User: The target is a bacterial SagB/ThcOx family dehydrogenase.

Target sequence: MLVALAVPGCSRGEESPSPSSVGAASSTVPDATSPLSSSSTSLGKGGVHPLPAPRLAGDMSLEEAIKARRSVRDYTGEPVSLAEVAQLLWAAQGITSERGARAAPSAGGTYPLELYVVAGDVEGLPPGVYHYRPKTHDLVEWGPRDRRAALAEASLNQAWVRTAAVDIVIAAVYARTTQTYGERGIRYVDLEAGHAAENLCLQAVALGLGSVMVGAFYDDEVQGVLDLPADHEPIYVIPVGRPAKL

Starting minibinder: MSEERKLKNIADTMKIDVRDFKDKFENGELDEEEIEEYRKQLRKAVQRFKKQYEKVYGDDNEKFEEFKKKFDAALESLNFDEMLKLLDEML

Computed backbone of the complex, before any changes:
């Protein structure tokens, strides 16, 4: 759990790749989500932004990333790229196998997490709220306008939520997991969010970006600010930006 | 999530909010404008708490109104320990 202002980060220790290879996303139910709930995208055209393919090799070792990982709350104000955002989303929820397994392990292959991008200063992506779709590796326009300031207000006025180039929000549909595991599934969803968030934060380090995990916010306010469905319950707000040197 | 769990979550988040305010205030980190921003934030949180409390226990709840009077007074006087105690009593 992260306190509103003094969050040391997501270091719950090292994370080994989970062997929970649930390649059979037997859920042939691709999307009961209502992408149309925000299809009034003010533009009236396409609503889908394809993302650059993820890089599968980089210059920083896993050990270097773990050693360097810090909660970063001060940013230069320079933009981040769409490719960088895409890479972060892939690290958190990207599909990494032909059978549909994701980068973060998921209990029973139930995949409760839903990622939203609150874009402000992202090259190639207008300010607004976007919903990430892992299967197609793209963003669906979810709502207009830069909502970082409002998200910060919902998040106990933590300045880094407002000043980051982008906020990535991890929400969950708990019922997807709890219908299999009962109340035990609540713990499983929360653990999975932690796994996804840590992957995201380590990937940010490897890209030269800074991030911090924010867990203190008023859930209903975050849902309202981002127009989330009622059953998409926020777990993390993750500001990402270029670290100010220090 | 049950309405009771949502209620507890709001109260717990308010306790985090109050503790953050207390820490910064006692360390001399806040000017008068920043103090008022914290008060404003917490007043909004009381309204969220009220709405959820009424979903669980019904409208016009006397216990909640007593809480609000005491909490508003503690917030005005910056009595952080009283604010935390009052929140615990509602859970």
């Amino acid at each position: 759990m992260l306190v509103a202002l003094a969050v040391p980060g997501c270091s719950r220790g090292e994370e080994s790749p989970s062997p929970s290879s649930v390649g059979a996303a037997s859920s042939t139910v691709p999307d009961a989500t209502s992408p149309l709930s925000s299809s009034s995208t003010s533009l009236g055209k396409g609503g889908v932004h394809p993302l650059p393919a993820p890089r599968l090799a980089g210059d920083m070792s896993l050990e270097e990333a773990i050693k360097a990982r810090r909660s970063v709350r001060d940013y230069t104000g320079e933009p981040v790229s769409l490719a960088e955002v895409a890479q972060l989303l892939w690290a958190a929820q990207g599909i990494t196998s032909e059978r549909g397994a994701r980068a973060a392990p998921s209990a029973g292959g139930t995949y409760p997490l839903e990622l939203y991008v609150v874009a402000g200063d992202v090259e190639g992506l207008p300010p607004g709220v976007y919903h990430y779709r892992p299967k197609t590796h793209d963003l669906v326009e979810w709502g207009p306008r830069d909502r970082r300031a409002a998200l910060a207000e919902a998040s106990l006025n933590q300045a880094w939520v407002r000043t980051a180039a982008v906020d990535i929000v991890i929400a969950a549909v708990y019922a997807r997991t709890t219908q299999t595991y009962g109340e035990r599934g609540i713990r499983y969803v929360d653990l999975e969010a932690g796994h996804a968030a840590e992957n995201l934060c380590l990937q940010a380090v490897a890209l030269g970006l800074g991030s911090v995990m924010v867990g203190a916010f008023y859930d209903d306010e975050v849902q309202g600010v981002l127009d989330l469905p009622a059953d998409h319950e926020p777990i993390y707000v993750i500001p990402v930006g270029r670290p100010a040197k220090l | 999530m049950s309405e009771e769990r949502k209620l507890k979550n709001i109260a717990d988040t308010m306790k985090i909010d109050v503790r953050d305010f207390k820490d910064k205030f006692e360390n001399g980190e806040l000017d008068e404008e920043e103090i008022e921003e914290y008060r404003k934030q917490l007043r909004k949180a009381v309204q969220r708490f009220k709405k959820q409390y009424e979903k669980v226990y019904g409208d016009d709840n006397e216990k909640f109104e007593e809480f609000k009077k005491k909490f508003d007074a503690a917030l005005e006087s910056l009595n952080f320990d009283e604010m935390l105690k009052l929140l615990d009593e509602m859970l």

All structures and binding changes here are computed predictions, not laboratory measurements.

What does D20M/Q41R do to the binder?

Advisor: It gives a predicted gain and becomes the reference. On the binder's first helix, M20 reaches target L156, where D20 had no steady contact. On the second helix, R41 gives up glutamine's hydrogen bond to target N157 but packs against Y218 as well as L156. Better cover of these greasy side chains may explain the gain, though neither mutation is tested alone.

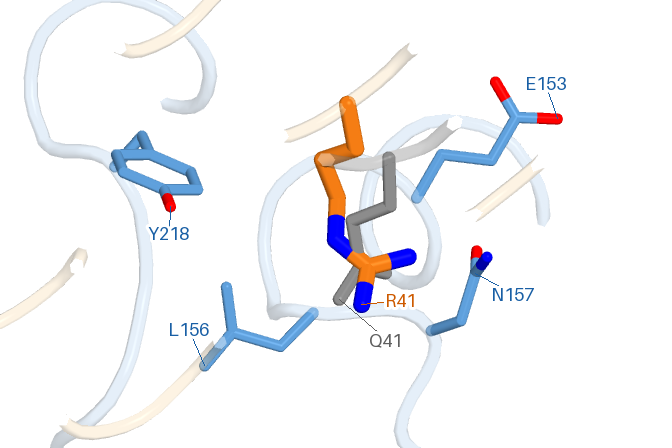
Q41R near target E153, L156, N157 and Y218, with the old side chain gray, the new one orange and target residues blue. Here and below, any dashes link polar atoms that lie close in one sampled model; the text goes by what most predictions agree on, which may be fewer bonds.

User: What about L42Y/K44E?

Advisor: Predicted binding is weaker. Position 42 only grazes target Y218 either way, while K44E removes a salt bridge to target E221. Placing an acid near another acid is the likelier problem.

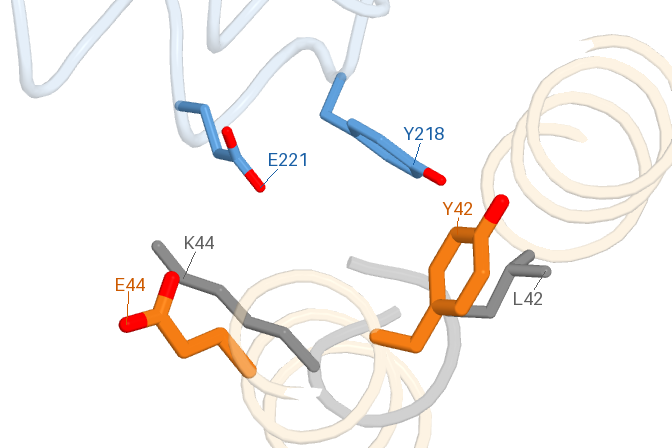
K44E and L42Y with target Y218 and E221.

User: And R5M/R41K/L42Y/R48M?

Advisor: This candidate ranks worse. M5 loses arginine's contacts with target I186 and D190, and K41 touches N157 instead of L156 and Y218. M48 still lies against target Y218 and E221, but cannot form salt bridges to D220 and E221. With three arginines gone together, no single one can be blamed.

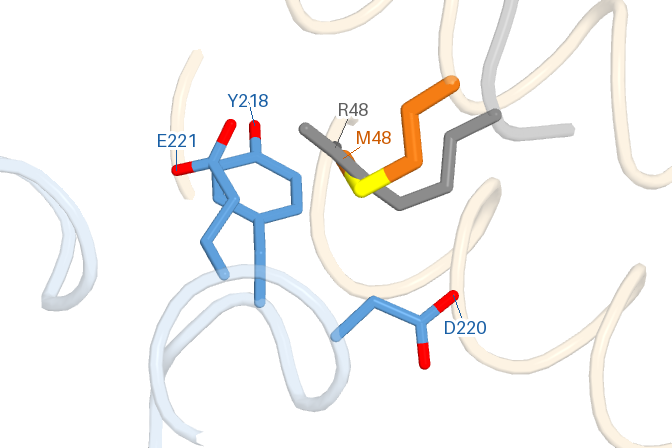
R48M beside target Y218, D220 and E221.

User: How does R5M/D17S/A45R/R48E fare?

Advisor: The predicted loss is large. The short S17 loses aspartate's hydrogen bond to target Y218, and neither M5 nor E48 holds a steady contact. R45 gains a salt bridge to target E221, apparently too little to compensate.

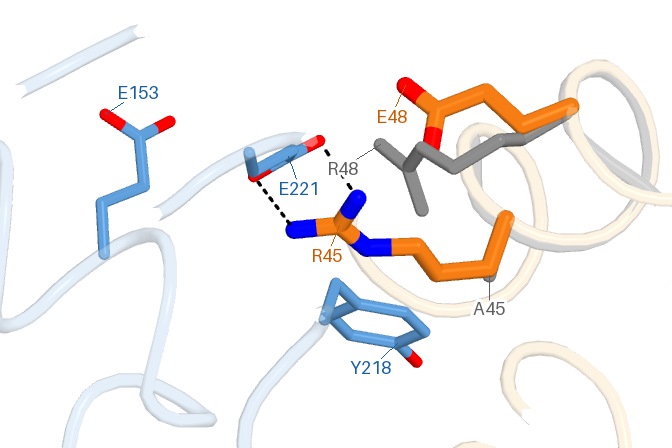
R48E and A45R near target E153, Y218 and E221, with the old binder laid onto the new pose.

User: What happens with M1L/D17E/F25Y/Q47K?

Advisor: It is expected to enhance affinity, and becomes the reference. At the binder's N-terminus, M1 touched only target Y174. L1 also packs against I186 and E233, and its backbone hydrogen-bonds to E233, so branched leucine may fit this patch better. E17 preserves the hydrogen bond to target Y218, while binder R5 switches its salt bridge from D190 to E183. Positions 25 and 47 make no lasting contact with the target.

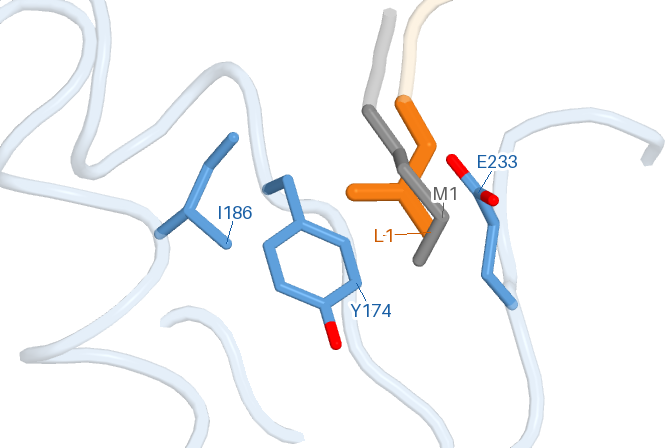
M1L among target Y174, I186 and E233.

User: What is the effect of L1E/K44R?

Advisor: The pair is predicted to be harmful. E1 gives up leucine's packing and backbone hydrogen bond, and sits near the like charge of target E183. R44 stays positive, yet only brushes target E153 and E221, losing lysine's salt bridge. Either mutation could contribute.

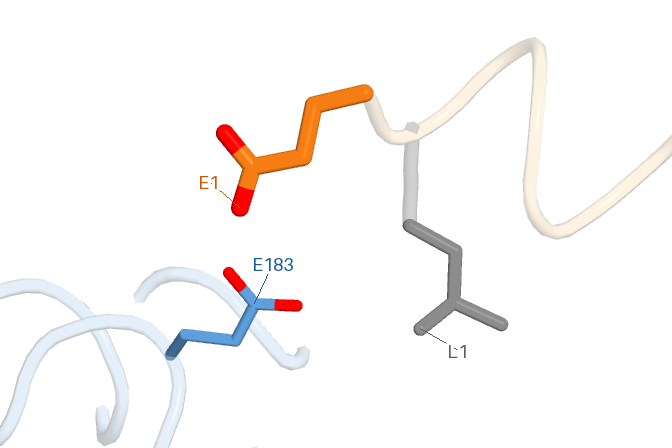
L1E near target E183, with the old binder laid onto the new pose.

User: And T13W/E17M/M20A/R48Y?

Advisor: It ranks far worse, and no reliable binding pose emerges, so its contacts cannot be read. In the reference, binder T13 nestles against target L156, F217 and Y218, where tryptophan may be too bulky. The mutations also remove the acid at 17, the long side chain at 20 and the charge at 48.

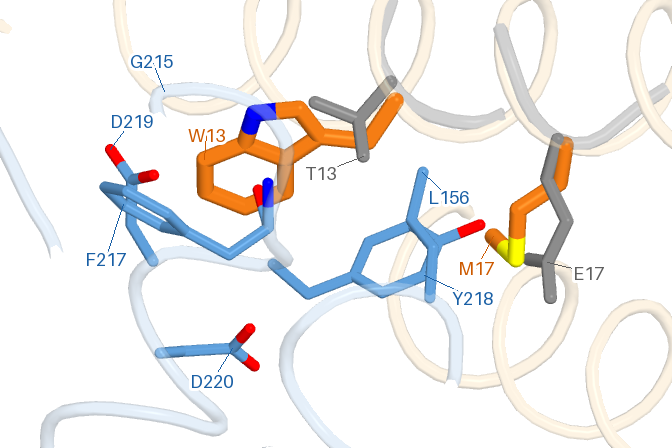
T13W and E17M near target L156, F217 and Y218, with the candidate laid onto the earlier design's pose.

User: What does I10M/R39I/R48G/E65A do?

Advisor: Predicted binding is stronger, making this the reference. M10, on the first helix, packs against target Y218, which isoleucine hardly reached. G48 gives up arginine's packing and its salt bridges to target D220 and E221, so these are evidently dispensable here. Meanwhile, binder R41 gains contact with Y218 and a salt bridge to E221, and K44 packs against E221, perhaps because there is now room. Positions 39 and 65 stay clear of the target, and no mutation can be credited alone.

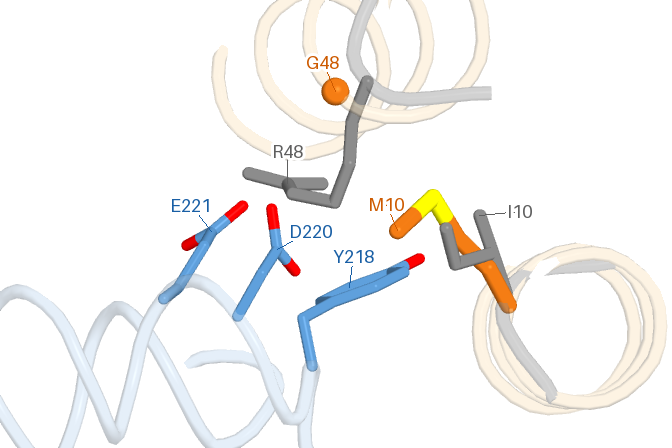
R48G and I10M with target Y218, D220 and E221.

User: How about L1W/E17Q/K44L/A45I?

Advisor: Predicted binding is much weaker, and the binder has no dependable pose. The mutations remove the charge from E17, which hydrogen-bonded to target Y218, and from K44, which paired with target E153. They also add bulk where L1 met target Y174 and A45 met Y218. Lost charge and crowding are both plausible causes.

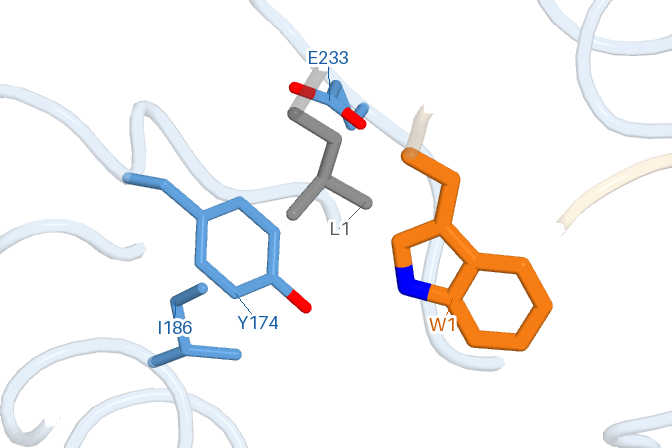
L1W with target Y174, I186 and E233.

User: What comes of R5Y/E17V/R41Y/K44H?

Advisor: A large predicted loss. Y41 packs broadly and hydrogen-bonds to the target backbone at E153 and L156, but lacks arginine's salt bridge to E221. Y5 and H44 lose the salt bridges to target E183 and E153, respectively, and V17 cannot hydrogen-bond to Y218. Extra packing does not seem to replace these polar contacts.

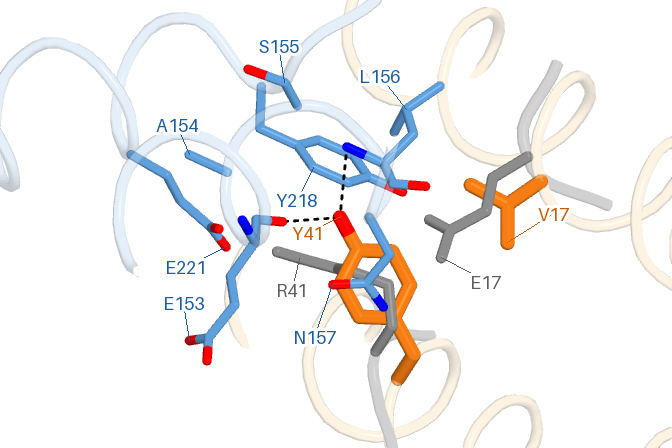
R41Y and E17V among target E153, L156, N157, Y218 and E221.

User: And M20L/R41N?

Advisor: This is expected to reduce affinity. R41 spanned target E153, N157, Y218 and E221, whereas N41 only skims N157. L20 scarcely reaches target L156, and the binder shifts position. Both replacements are shorter, which suggests that reach matters here.

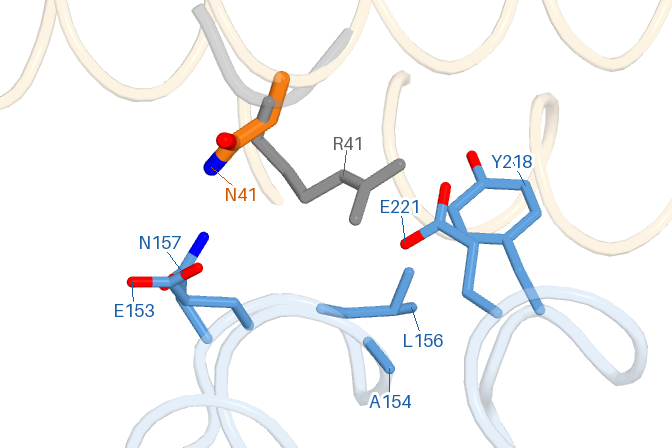
R41N near target E153, N157, Y218 and E221.

User: How does R5H/E17Y/E37Y/A45R compare?

Advisor: It ranks worse. R45 forms salt bridges to target D220 and E221, and Y37 packs against N157. However, H5 loses the pairing with target E183, Y17 loses the hydrogen bond to Y218, and binder M14 and R41 come away from that ring. The added contacts may come at the expense of the fit around Y218.

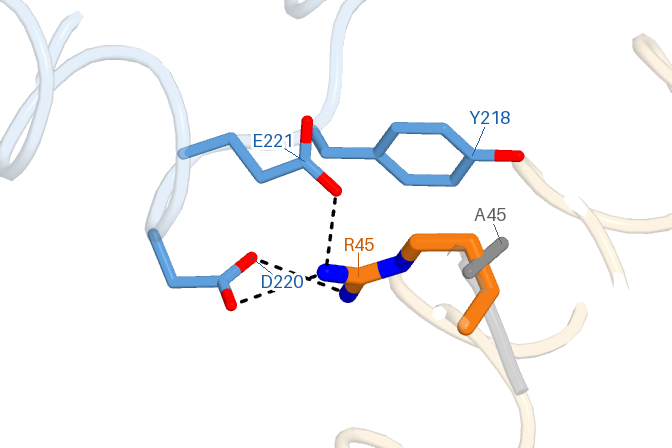
A45R beside target Y218, D220 and E221.

User: What about L1I/M10F/E17D/A45M?

Advisor: The result is a predicted loss. I1 loses leucine's contact with target I186 and the backbone hydrogen bond to E233. F10 and D17 keep their predecessors' contacts. M45 extends to target E221, while binder R41 loses its hold on E153, Y218 and E221, so a larger residue at 45 may displace it.

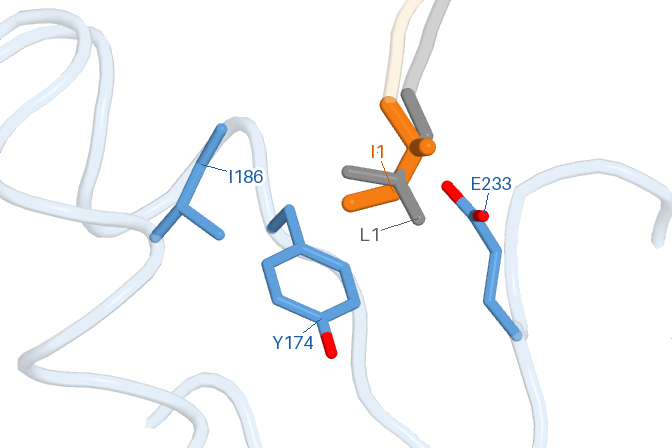
L1I with target Y174, I186 and E233.

User: And M10Y/K15M?

Advisor: It is predicted to be harmless but no improvement, so the reference stays. Y10 rests on target Y218 as methionine did, and position 15 makes no steady contact. Binder R41 trades target Y218 and E221 for L156, while other packing appears elsewhere, and these changes may cancel out.

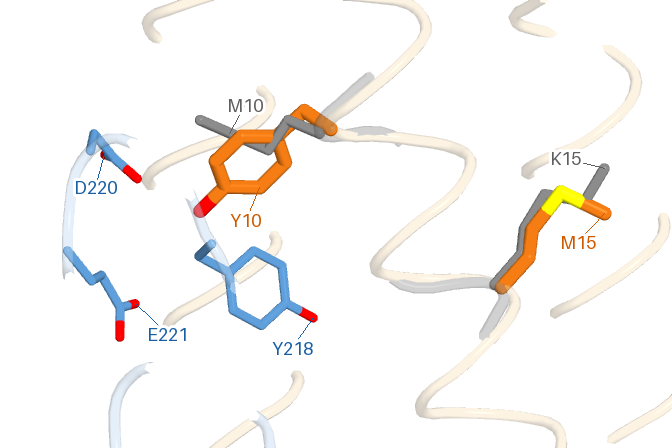
M10Y and K15M with target Y218, D220 and E221.

User: What does L1M/E17A do?

Advisor: It is expected to reduce affinity sharply. M1 keeps target Y174 and the backbone hydrogen bond to E233, but loses I186. A17 cannot hydrogen-bond to target Y218 and hardly touches it or L156, and the pose moves. Since earlier references carried M1, E17A is the likelier cause, though it is not isolated.

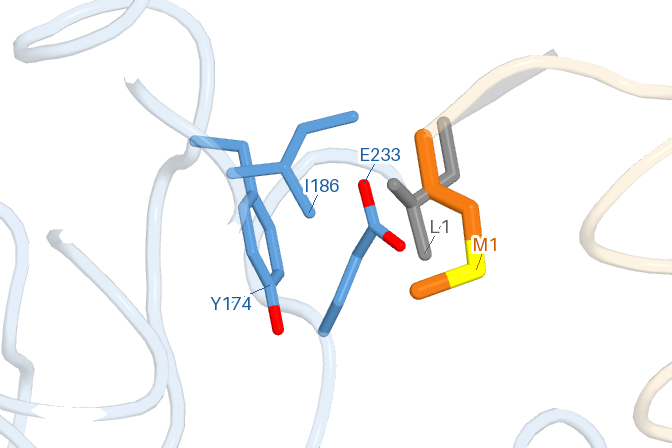
L1M among target Y174, I186 and E233.

User: Which design is best overall, and what does this target want?

Advisor: The best combines D20M/Q41R, M1L/D17E/F25Y/Q47K and I10M/R39I/R48G/E65A. It ranks far better than the start, with a confidently predicted interface.

Final sequence: LSEERKLKNMADTMKIEVRMFKDKYENGELDEEEIEEYIKRLRKAVKGFKKQYEKVYGDDNEKFAEFKKKFDAALESLNFDEMLKLLDEML

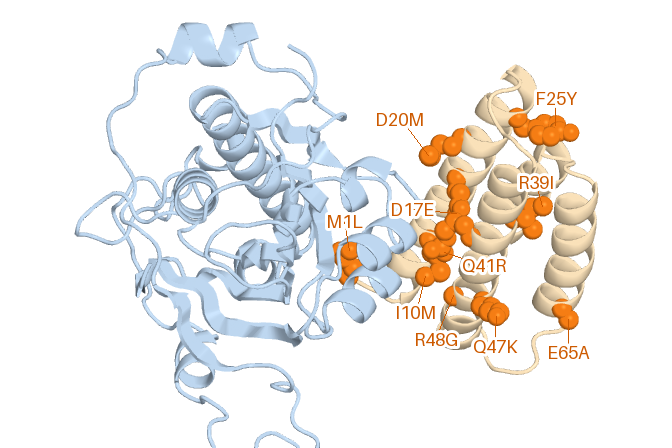
The whole final complex, with the target pale blue, the binder pale orange and side chains that differ from the start as orange spheres.

The predictions favor a binder that surrounds target Y218 and covers L156. Binder M10, T13, M14 and A45 pack against Y218, while I16 and the long M20 cover L156. Position 10 also accepts tyrosine. Position 17 appears to need an acid that hydrogen-bonds to Y218, with glutamate in the best design: every candidate lacking an acid there ranks worse, usually far worse.

Around that core, the predictions favor positive side chains facing the target's acids, with binder R41 at E221, K44 at E153 and R5 at E183. Position 48 can do without a charge. At the N-terminus, leucine is preferred against target Y174, I186 and E233.

The predictions argue against acids at binder positions 1, 44 and 48, shorter side chains at 20 and 41, and added bulk at 13 and 45. Because every candidate combines mutations, these preferences for individual positions remain inferences.